A histidine on a β-strand marked the site, with a helix to one side and loops carrying acidic and hydrophobic residues nearby. It belonged to the target, a bacterial PTS EIIA type-2 domain-containing protein.

Target sequence: MQLKISEYLRPEAIIMEIKAKDKIAAINELVDHMVRNKLVSNGEEFVKALAKRENLESTGIGDGIAIPHARTNAVEDLILAFARSPKGIDFSSIDGKPSHIIFLIASPEGKKSEYIMALAKLSRFLRKHAVRELLRNAKDPVDVMDIVKKNEE

The starting design was a 77-residue minibinder that faced this site with two helices.

Starting sequence: NEKEERLRYLERELDRLAEEIERMFYQLFRLGAAVRQAKDSERRRELQREYERLAERFDELVEEYRKIAEERKRLKQ

Predicted starting complex, target first:
């Protein structure tokens, strides 16, 4: 299984300047964006699943990154979204710093293999300092997609 | 019958590995943060070595997961 993150991240699921100031507001803003772009139909159920997971353990993993994620049948297939916050979002991160790069991952219960591989690929991808810098300096959604495509291996 | 037994075994292994990968995902980032927060250079180097070992183990588990998932796919064809 050769999962590519770029196949599950749509340009329509990219917010170059998210306005939220905290993690629950960020989840709501991302999901609302995805609903407006017809990527998700049941936004309330989706927010509930993401918030429930976030409340168990913060997904603010440090180095300016948060990865809100959930397995929920509120989505029909593995889906990724991306948001950038130039000002930073309080995700209660491990290192006490704001999050500027947000990757959202979700899948239905029946797509566990894809979900695990996506999580693993994001982990490896985002551990690279150079990648984090490229994403913070990306100009637009096309640039984000190019960065992901060039660095997801 | 043997095919069905093999598939059940592979499904159990995939579930086990998935749980381990998810747990290790968080352990890896927590350890990375500990490295960055360490003030003592000897302690930081020790944590860095532990981080590198954990990252390698994580990658090994993901590769094992991938191989088992691929075998399951072939058996279902």
């Amino acid at each position: 299984m050769q999962l590519k993150i770029s196949e599950y991240l749509r340009p329509e699921a990219i917010i170059m300047e998210i306005k939220a100031k905290d993690k629950i507001a960020a989840i709501n803003e991302l999901v609302d964006h995805m609903v407006r772009n017809k990527l998700v139909s049941n936004g309330e159920e989706f927010v509930k699943a993401l918030a429930k997971r976030e409340n168990l353990e913060s997904t603010g993993i440090g180095d300016g990154i948060a990865i809100p994620h959930a397995r929920t049948n509120a989505v029909e297939d593995l889906i990724l979204a991306f948001a950038r916050s130039p000002k930073g979002i309080d995700f209660s991160s491990i290192d006490g710093k704001p999050s500027h790069i947000i990757f959202l991952i979700a899948s239905p219960e029946g797509k566990k293999s894809e979900y695990i591989m996506a999580l693993a690929k994001l982990s490896r991808f985002l551990r690279k300092h150079a990648v984090r810098e490229l994403l913070r300096n990306a100009k637009d959604p096309v640039d984000v997609m190019d960065i992901v495509k060039k660095n997801e291996e | 019958n043997e095919k069905e037994e093999r598939l059940r075994y592979l499904e159990r292994e995939l579930d086990r590995l998935a749980e381990e990968i998810e747990r290790m995902f968080y352990q890896l980032f927590r350890l990375g943060a500990a490295v960055r927060q360490a003030k003592d250079s000897e302690r930081r180097r020790e944590l860095q070595r532990e981080y590198e070992r954990l990252a390698e183990r994580f990658d090994e588990l993901v590769e094992e997961y991938r191989k088992i998932a691929e075998e399951r796919k072939r058996l279902k064809q």

Every structure and outcome here came from comparing computer predictions, and none was measured. Each variant was made from the best binder so far, called the template, and judged against it.

## F58N and E70A

Both mutations lay in binder helix 2, where Phe58 rested against the target's Ala120 and Ser123, and Glu70 grazed its Met1. The variant's predicted binding was judged worse than the template's, and it was dropped.

Neither new residue kept a steady contact. The binder shifted, and its Tyr26 lost a hydrogen bond to target Arg53. Removing the ring at position 58 may have unseated helix 2, though the two mutations were not separated.

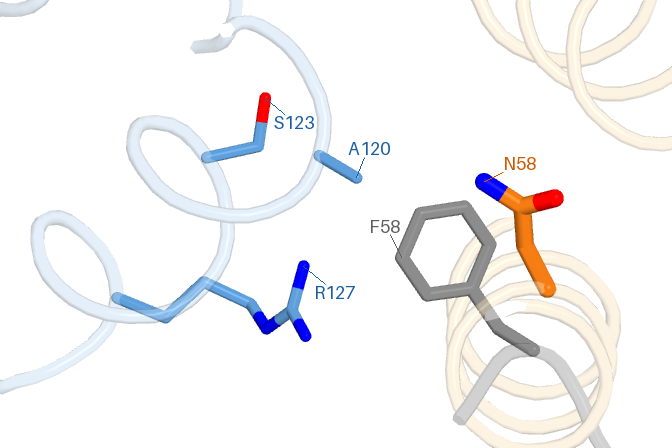
F58N beside target Ala120, Ser123 and Arg127, with the old side chain gray, the new one orange and target residues blue. Throughout, dashed lines are the polar contacts of just the one model drawn; the description keeps to bonds found in a majority of the models.

## Y26R and F58L

Tyr26, in binder helix 1, lay against the target's Arg53 and His69 and hydrogen-bonded to both, while Phe58 met its Ala120 and Ser123. In this variant, predicted recognition of the target was far poorer, so the template stood.

The binder could not be placed reliably, leaving no contacts to interpret. An arginine near target Arg53 might have been repelled, but two aromatic rings had also gone at once.

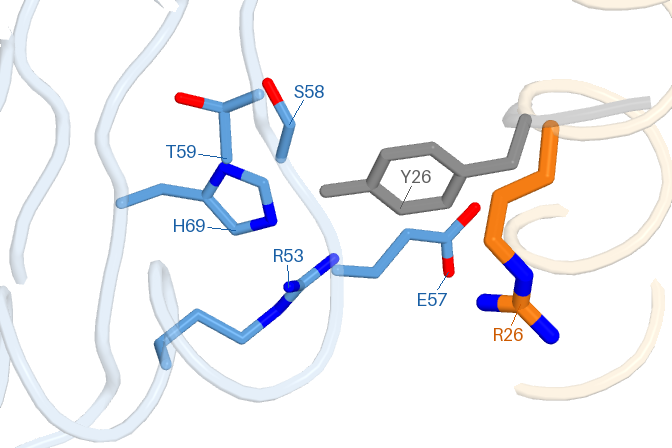
Y26R, laid onto the template's pose, with target Arg53, Glu57, Ser58, Thr59 and His69.

## Y65E

Tyr65, in binder helix 2, covered the target's Ser113, Ile116 and Met117 and hydrogen-bonded to the serine. With Y65E, the modelled complex seemed more loosely bound, and the mutation was discarded.

Again the binder's position was uncertain. A carboxylate is costly to remove from water, so glutamate was probably a poor partner for this largely nonpolar patch.

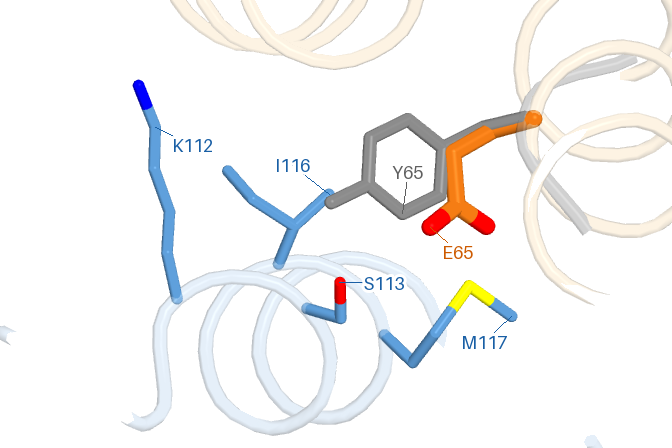
Y65E, laid onto the template's pose, with target Lys112, Ser113, Ile116 and Met117.

## E22F and L28I

In binder helix 1, Glu22 touched target Ile116 and Leu28 touched target Arg127. The predicted affinity conferred by the pair roughly equalled that of the template, which was retained.

Phe22 reached the target's His69, Tyr115, Ile116 and Leu119, and Ile28 still met Arg127. Elsewhere, binder Tyr26 stopped leaning on target Arg53, and binder Tyr65 lost its hydrogen bond. Gains and losses may have cancelled.

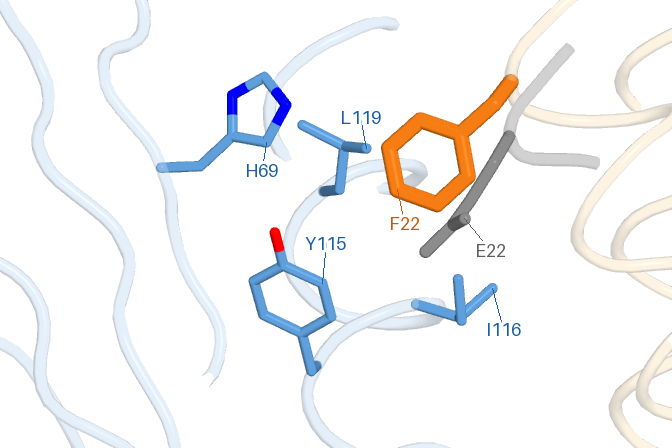
E22F among target His69, Tyr115, Ile116 and Leu119.

## Y65V and A69G

These mutations shrank two residues a turn apart in binder helix 2: Tyr65, over the target's Ser113, Ile116 and Met117, and Ala69, which had no lasting contact. So edited, the binder was predicted to bind more strongly, and it became the template.

Val65 met the same three residues without the hydrogen bond, and Gly69 brushed target Ser113. Binder Glu22 left target Ile116 for a salt bridge with Arg53 and a hydrogen bond to His69, while binder Asp59 lost its bridge to target Arg127. Less bulk on helix 2 plausibly let the whole binder settle differently.

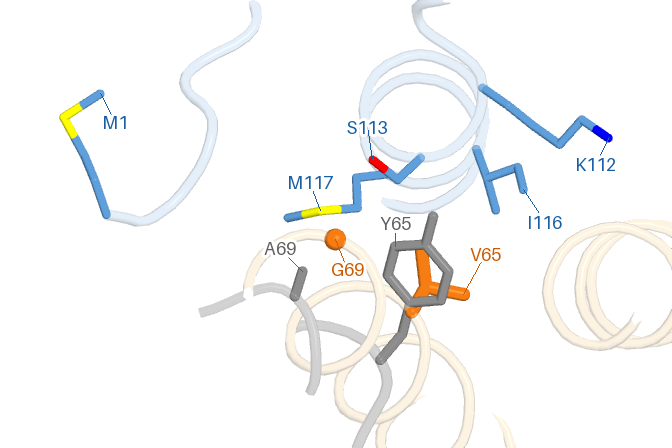
Y65V and A69G with target Met1, Lys112, Ser113, Ile116 and Met117.

## D15L

Asp15, in binder helix 1, formed a salt bridge with target Lys112. Set against the new template, the D15L variant was judged worse in predicted binding and was not kept.

Leucine still touched the lysine but could not pair with its charge. With no other contacts changed, the lost polar interaction was the likely cause.

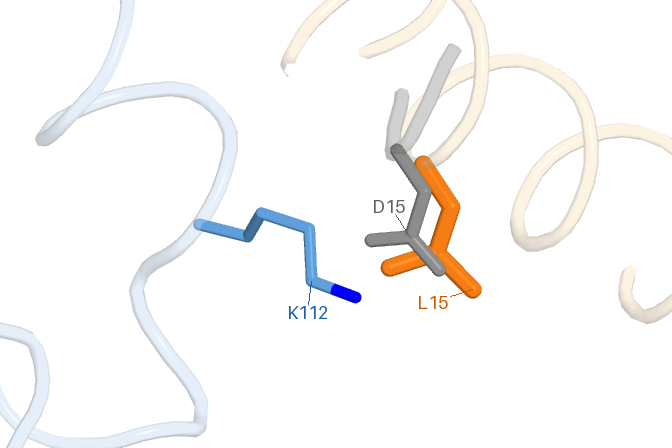
D15L beside target Lys112.

## Y26N and F29L

In binder helix 1, Tyr26 now hydrogen-bonded to the backbone of target Ser58 and lay against Ile61 and Ile94. Binder Phe29 spanned the target's Ile61, Leu126 and Arg127. In the double variant, computed recognition was poorer than in the template, and neither mutation was kept.

Asn26 only skimmed the target's Arg53, Glu57 and His69, and Leu29 retained just Ile61. The smaller side chains seemed unable to fill the space between the target's loops and helix, though their shares of the loss were unknown.

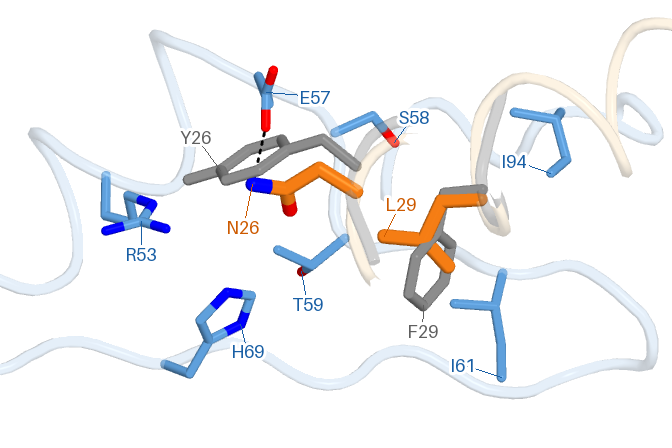
F29L and Y26N, with the old binder laid onto the new pose, near target Arg53, Glu57, Ser58, Ile61, His69 and Ile94.

## F58H

Phe58 of binder helix 2 now rested on target Ala120 alone. With F58H, the modelled complex seemed more tightly bound, and this variant became the template.

His58 touched the same alanine, so the contacts did not explain the gain. Perhaps a flat but more polar ring suited a spot bordered by the target's serine and arginines.

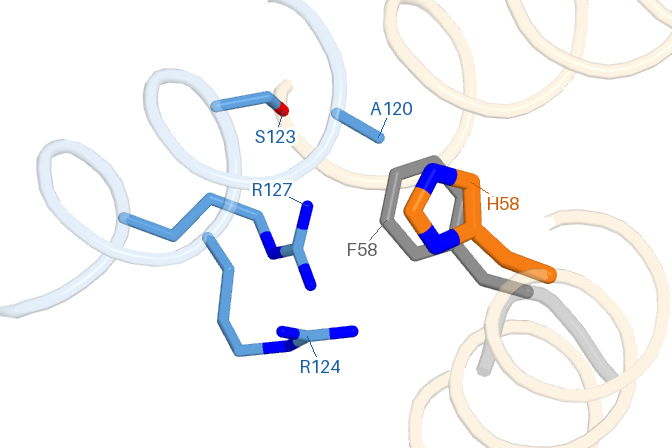
F58H with target Ala120, Ser123, Arg124 and Arg127.

## E22T and F29L

In binder helix 1, Glu22 held a salt bridge to target Arg53 and a hydrogen bond to His69, while Phe29 lay against the target's Ile61, Ser123, Leu126 and Arg127. The expected affinity of this variant trailed that of the template, and it was set aside.

Thr22 lost both polar links and only grazed target Leu119. Leu29 gave up the target helix, touching Ile61, Asp63 and Ile65. Either change could have mattered, since F29L had now appeared in both losing pairs without being tested alone.

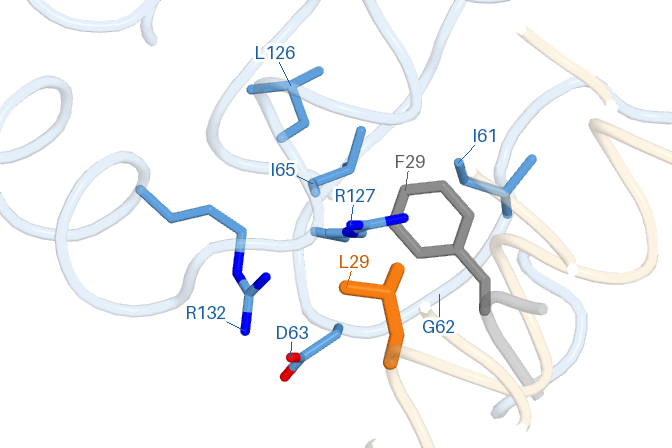
F29L with target Ile61, Asp63, Ile65, Leu126, Arg127 and Arg132.

## F25I

Phe25, in binder helix 1, contacted the target's Ile61, Ile67 and Ser123. Given isoleucine here, the binder was predicted to bind more strongly, and F25I joined the template.

Ile25 kept target Ser123 and exchanged the two isoleucines for Leu119. A compact, branched hydrophobe may have fitted the face of the target helix better than the ring did.

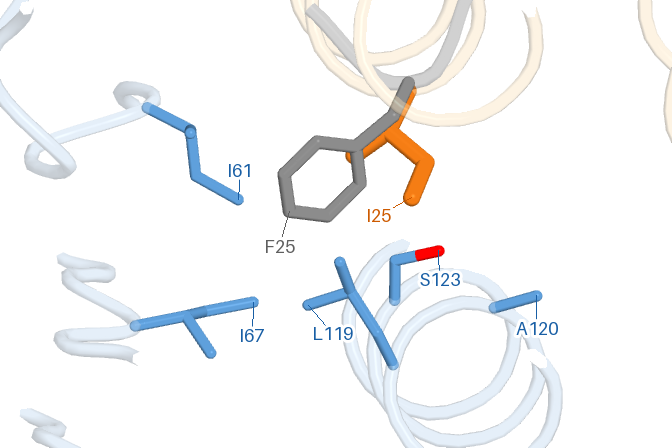
F25I among target Ile61, Ile67, Leu119, Ala120 and Ser123.

## L14D

Leu14, in binder helix 1, nestled against the target's Lys112, Ser113 and Ile116. The L14D variant's predicted binding was judged worse than the template's, so leucine stayed.

Asp14 still touched target Lys112 and gained a hydrogen bond to Ser113, but lost Ile116. The new bond apparently did not repay the cost of putting a charge in place of a hydrophobic contact.

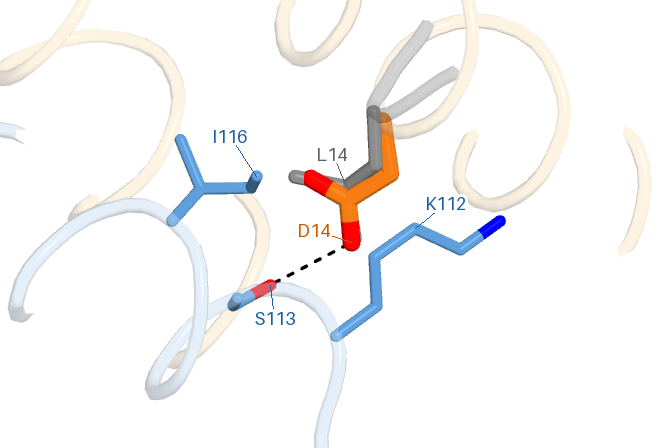
L14D with target Lys112, Ser113 and Ile116.

## R72Y

Arg72, near the end of binder helix 2, made only glancing contact with target Gly110. In the R72Y variant, predicted recognition was about equal to that of the template, which remained in place.

Tyr72 found no steady partner, and binder Glu11 lost its salt bridge to target Lys112. Position 72 was probably too peripheral to matter much.

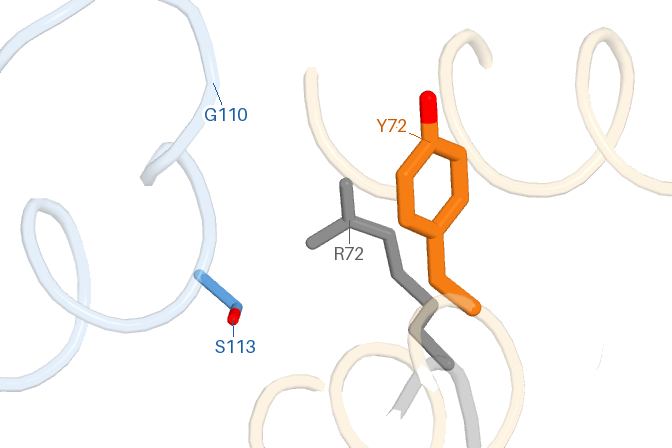
R72Y near target Gly110 and Ser113.

## V65Y

This mutation restored the original tyrosine in binder helix 2, where Val65 touched the target's Ser113 and Ile116. With V65Y, the modelled complex seemed far more loosely bound, and valine was retained.

Tyr65 touched the same residues, but binder Glu11 and Leu14 both lost hold of target Lys112. The large ring may have propped this end of the binder away. The reversal isolated position 65, suggesting that valine mattered in its own right, at least in this template.

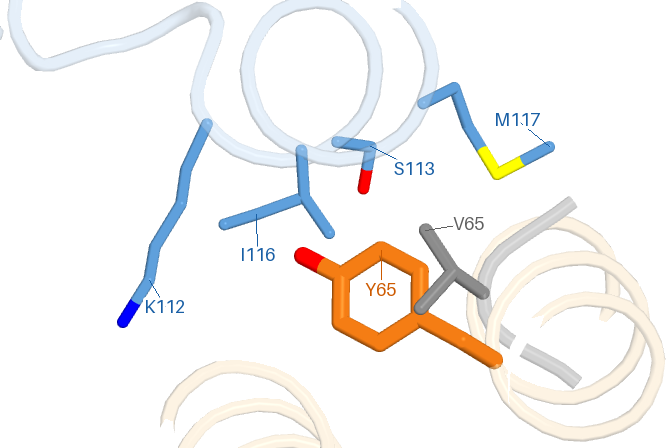
V65Y with target Lys112, Ser113, Ile116 and Met117.

## A18G and A33R

Two alanines of binder helix 1 changed: Ala18, which lay against target Ile116, and Ala33, which just reached target Asp63. The predicted affinity conferred by the pair exceeded that of the template, and both were carried forward.

Arg33 formed a salt bridge with target Asp63, hydrogen-bonded to the backbone of Ile61 and lay along Ile94 and Asp95. Gly18 scarcely met target Ile116, while binder Asp15 and Glu22 added close contact with target Lys112 and His69, respectively. A long cation plausibly suited the acidic loops, but glycine may also have helped by making room.

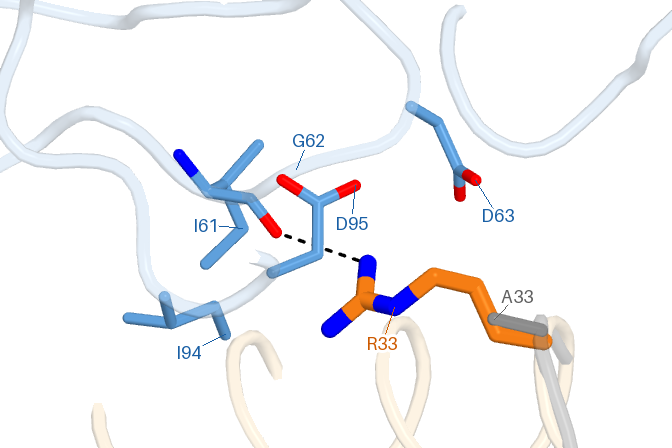
A33R with target Ile61, Gly62, Asp63, Ile94 and Asp95.

## D15S and Y51W

Binder Asp15 was salt-bridged to target Lys112, and Tyr51, in binder helix 2, leaned on target Arg127 and hydrogen-bonded to it. With both mutated, the binder was expected to bind about as strongly, and the template was unchanged.

Ser15 hydrogen-bonded to the lysine, while Trp51 hardly reached the arginine. Unlike the earlier leucine, serine still offered the lysine a polar partner, which may explain why it was tolerated.

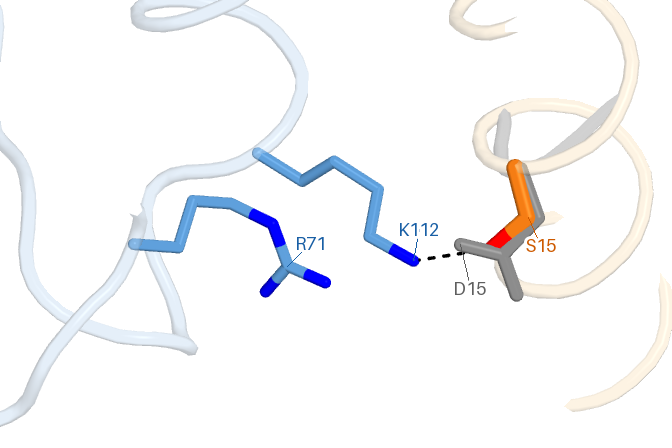
D15S with target Arg71 and Lys112.

## E22D

Glu22 of binder helix 1 paired with target Arg53, hydrogen-bonded to His69 and rested against His69 and Leu119. Compared with the template, the E22D variant was judged about equivalent in predicted binding and was not adopted.

The shorter aspartate kept both polar links but lost the packing, which suggested that the packing added little.

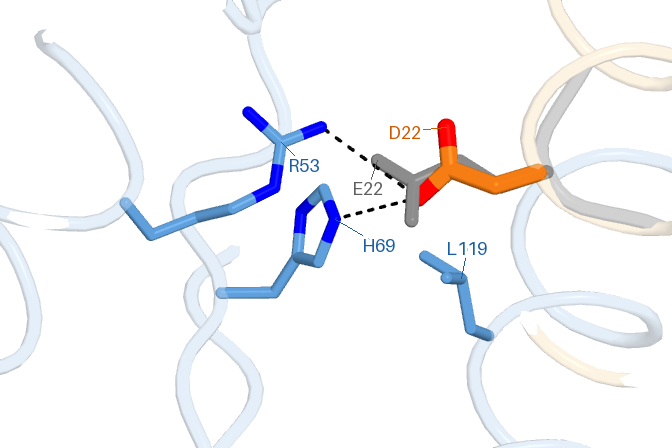
E22D with target Arg53, His69 and Leu119.

## What the predictions favored

The best design carried A18G, F25I, A33R, F58H, Y65V and A69G. It was predicted to bind far better than the starting design, and its interface was modelled with confidence.

Final sequence: NEKEERLRYLERELDRLGEEIERMIYQLFRLGRAVRQAKDSERRRELQREYERLAERHDELVEEVRKIGEERKRLKQ

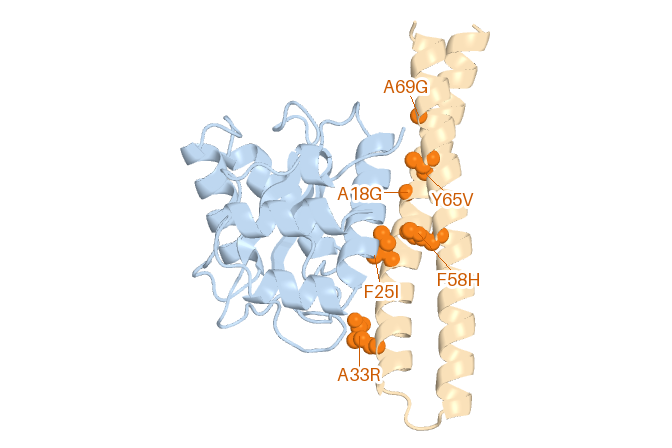
The final complex, with the target pale blue, the binder pale orange and side chains that differ from the start as orange spheres.

On binder helix 1, the predictions favored aliphatic side chains against the target helix: leucine at 14 by Ile116, and isoleucine at 25 by Leu119. Polar partners accompanied them, with an acid or serine at 15 for target Lys112 and either acid at 22 for target Arg53 and His69, although phenylalanine at 22 was tolerated in an early pair. Aromatic rings at 26 and 29 around target Ile61, glycine at 18 and arginine at 33 for target Asp63 were also favored, on the evidence of paired mutations only.

On binder helix 2, the predictions preferred histidine at 58 over target Ala120, and a small hydrophobe at 65, accompanied by glycine at 69, over target Ser113 and Ile116. The choices they disfavored were acids at 14 or 65, a bulky ring at 65, leucine at 15, and mutation pairs that removed the rings at 26 or 29.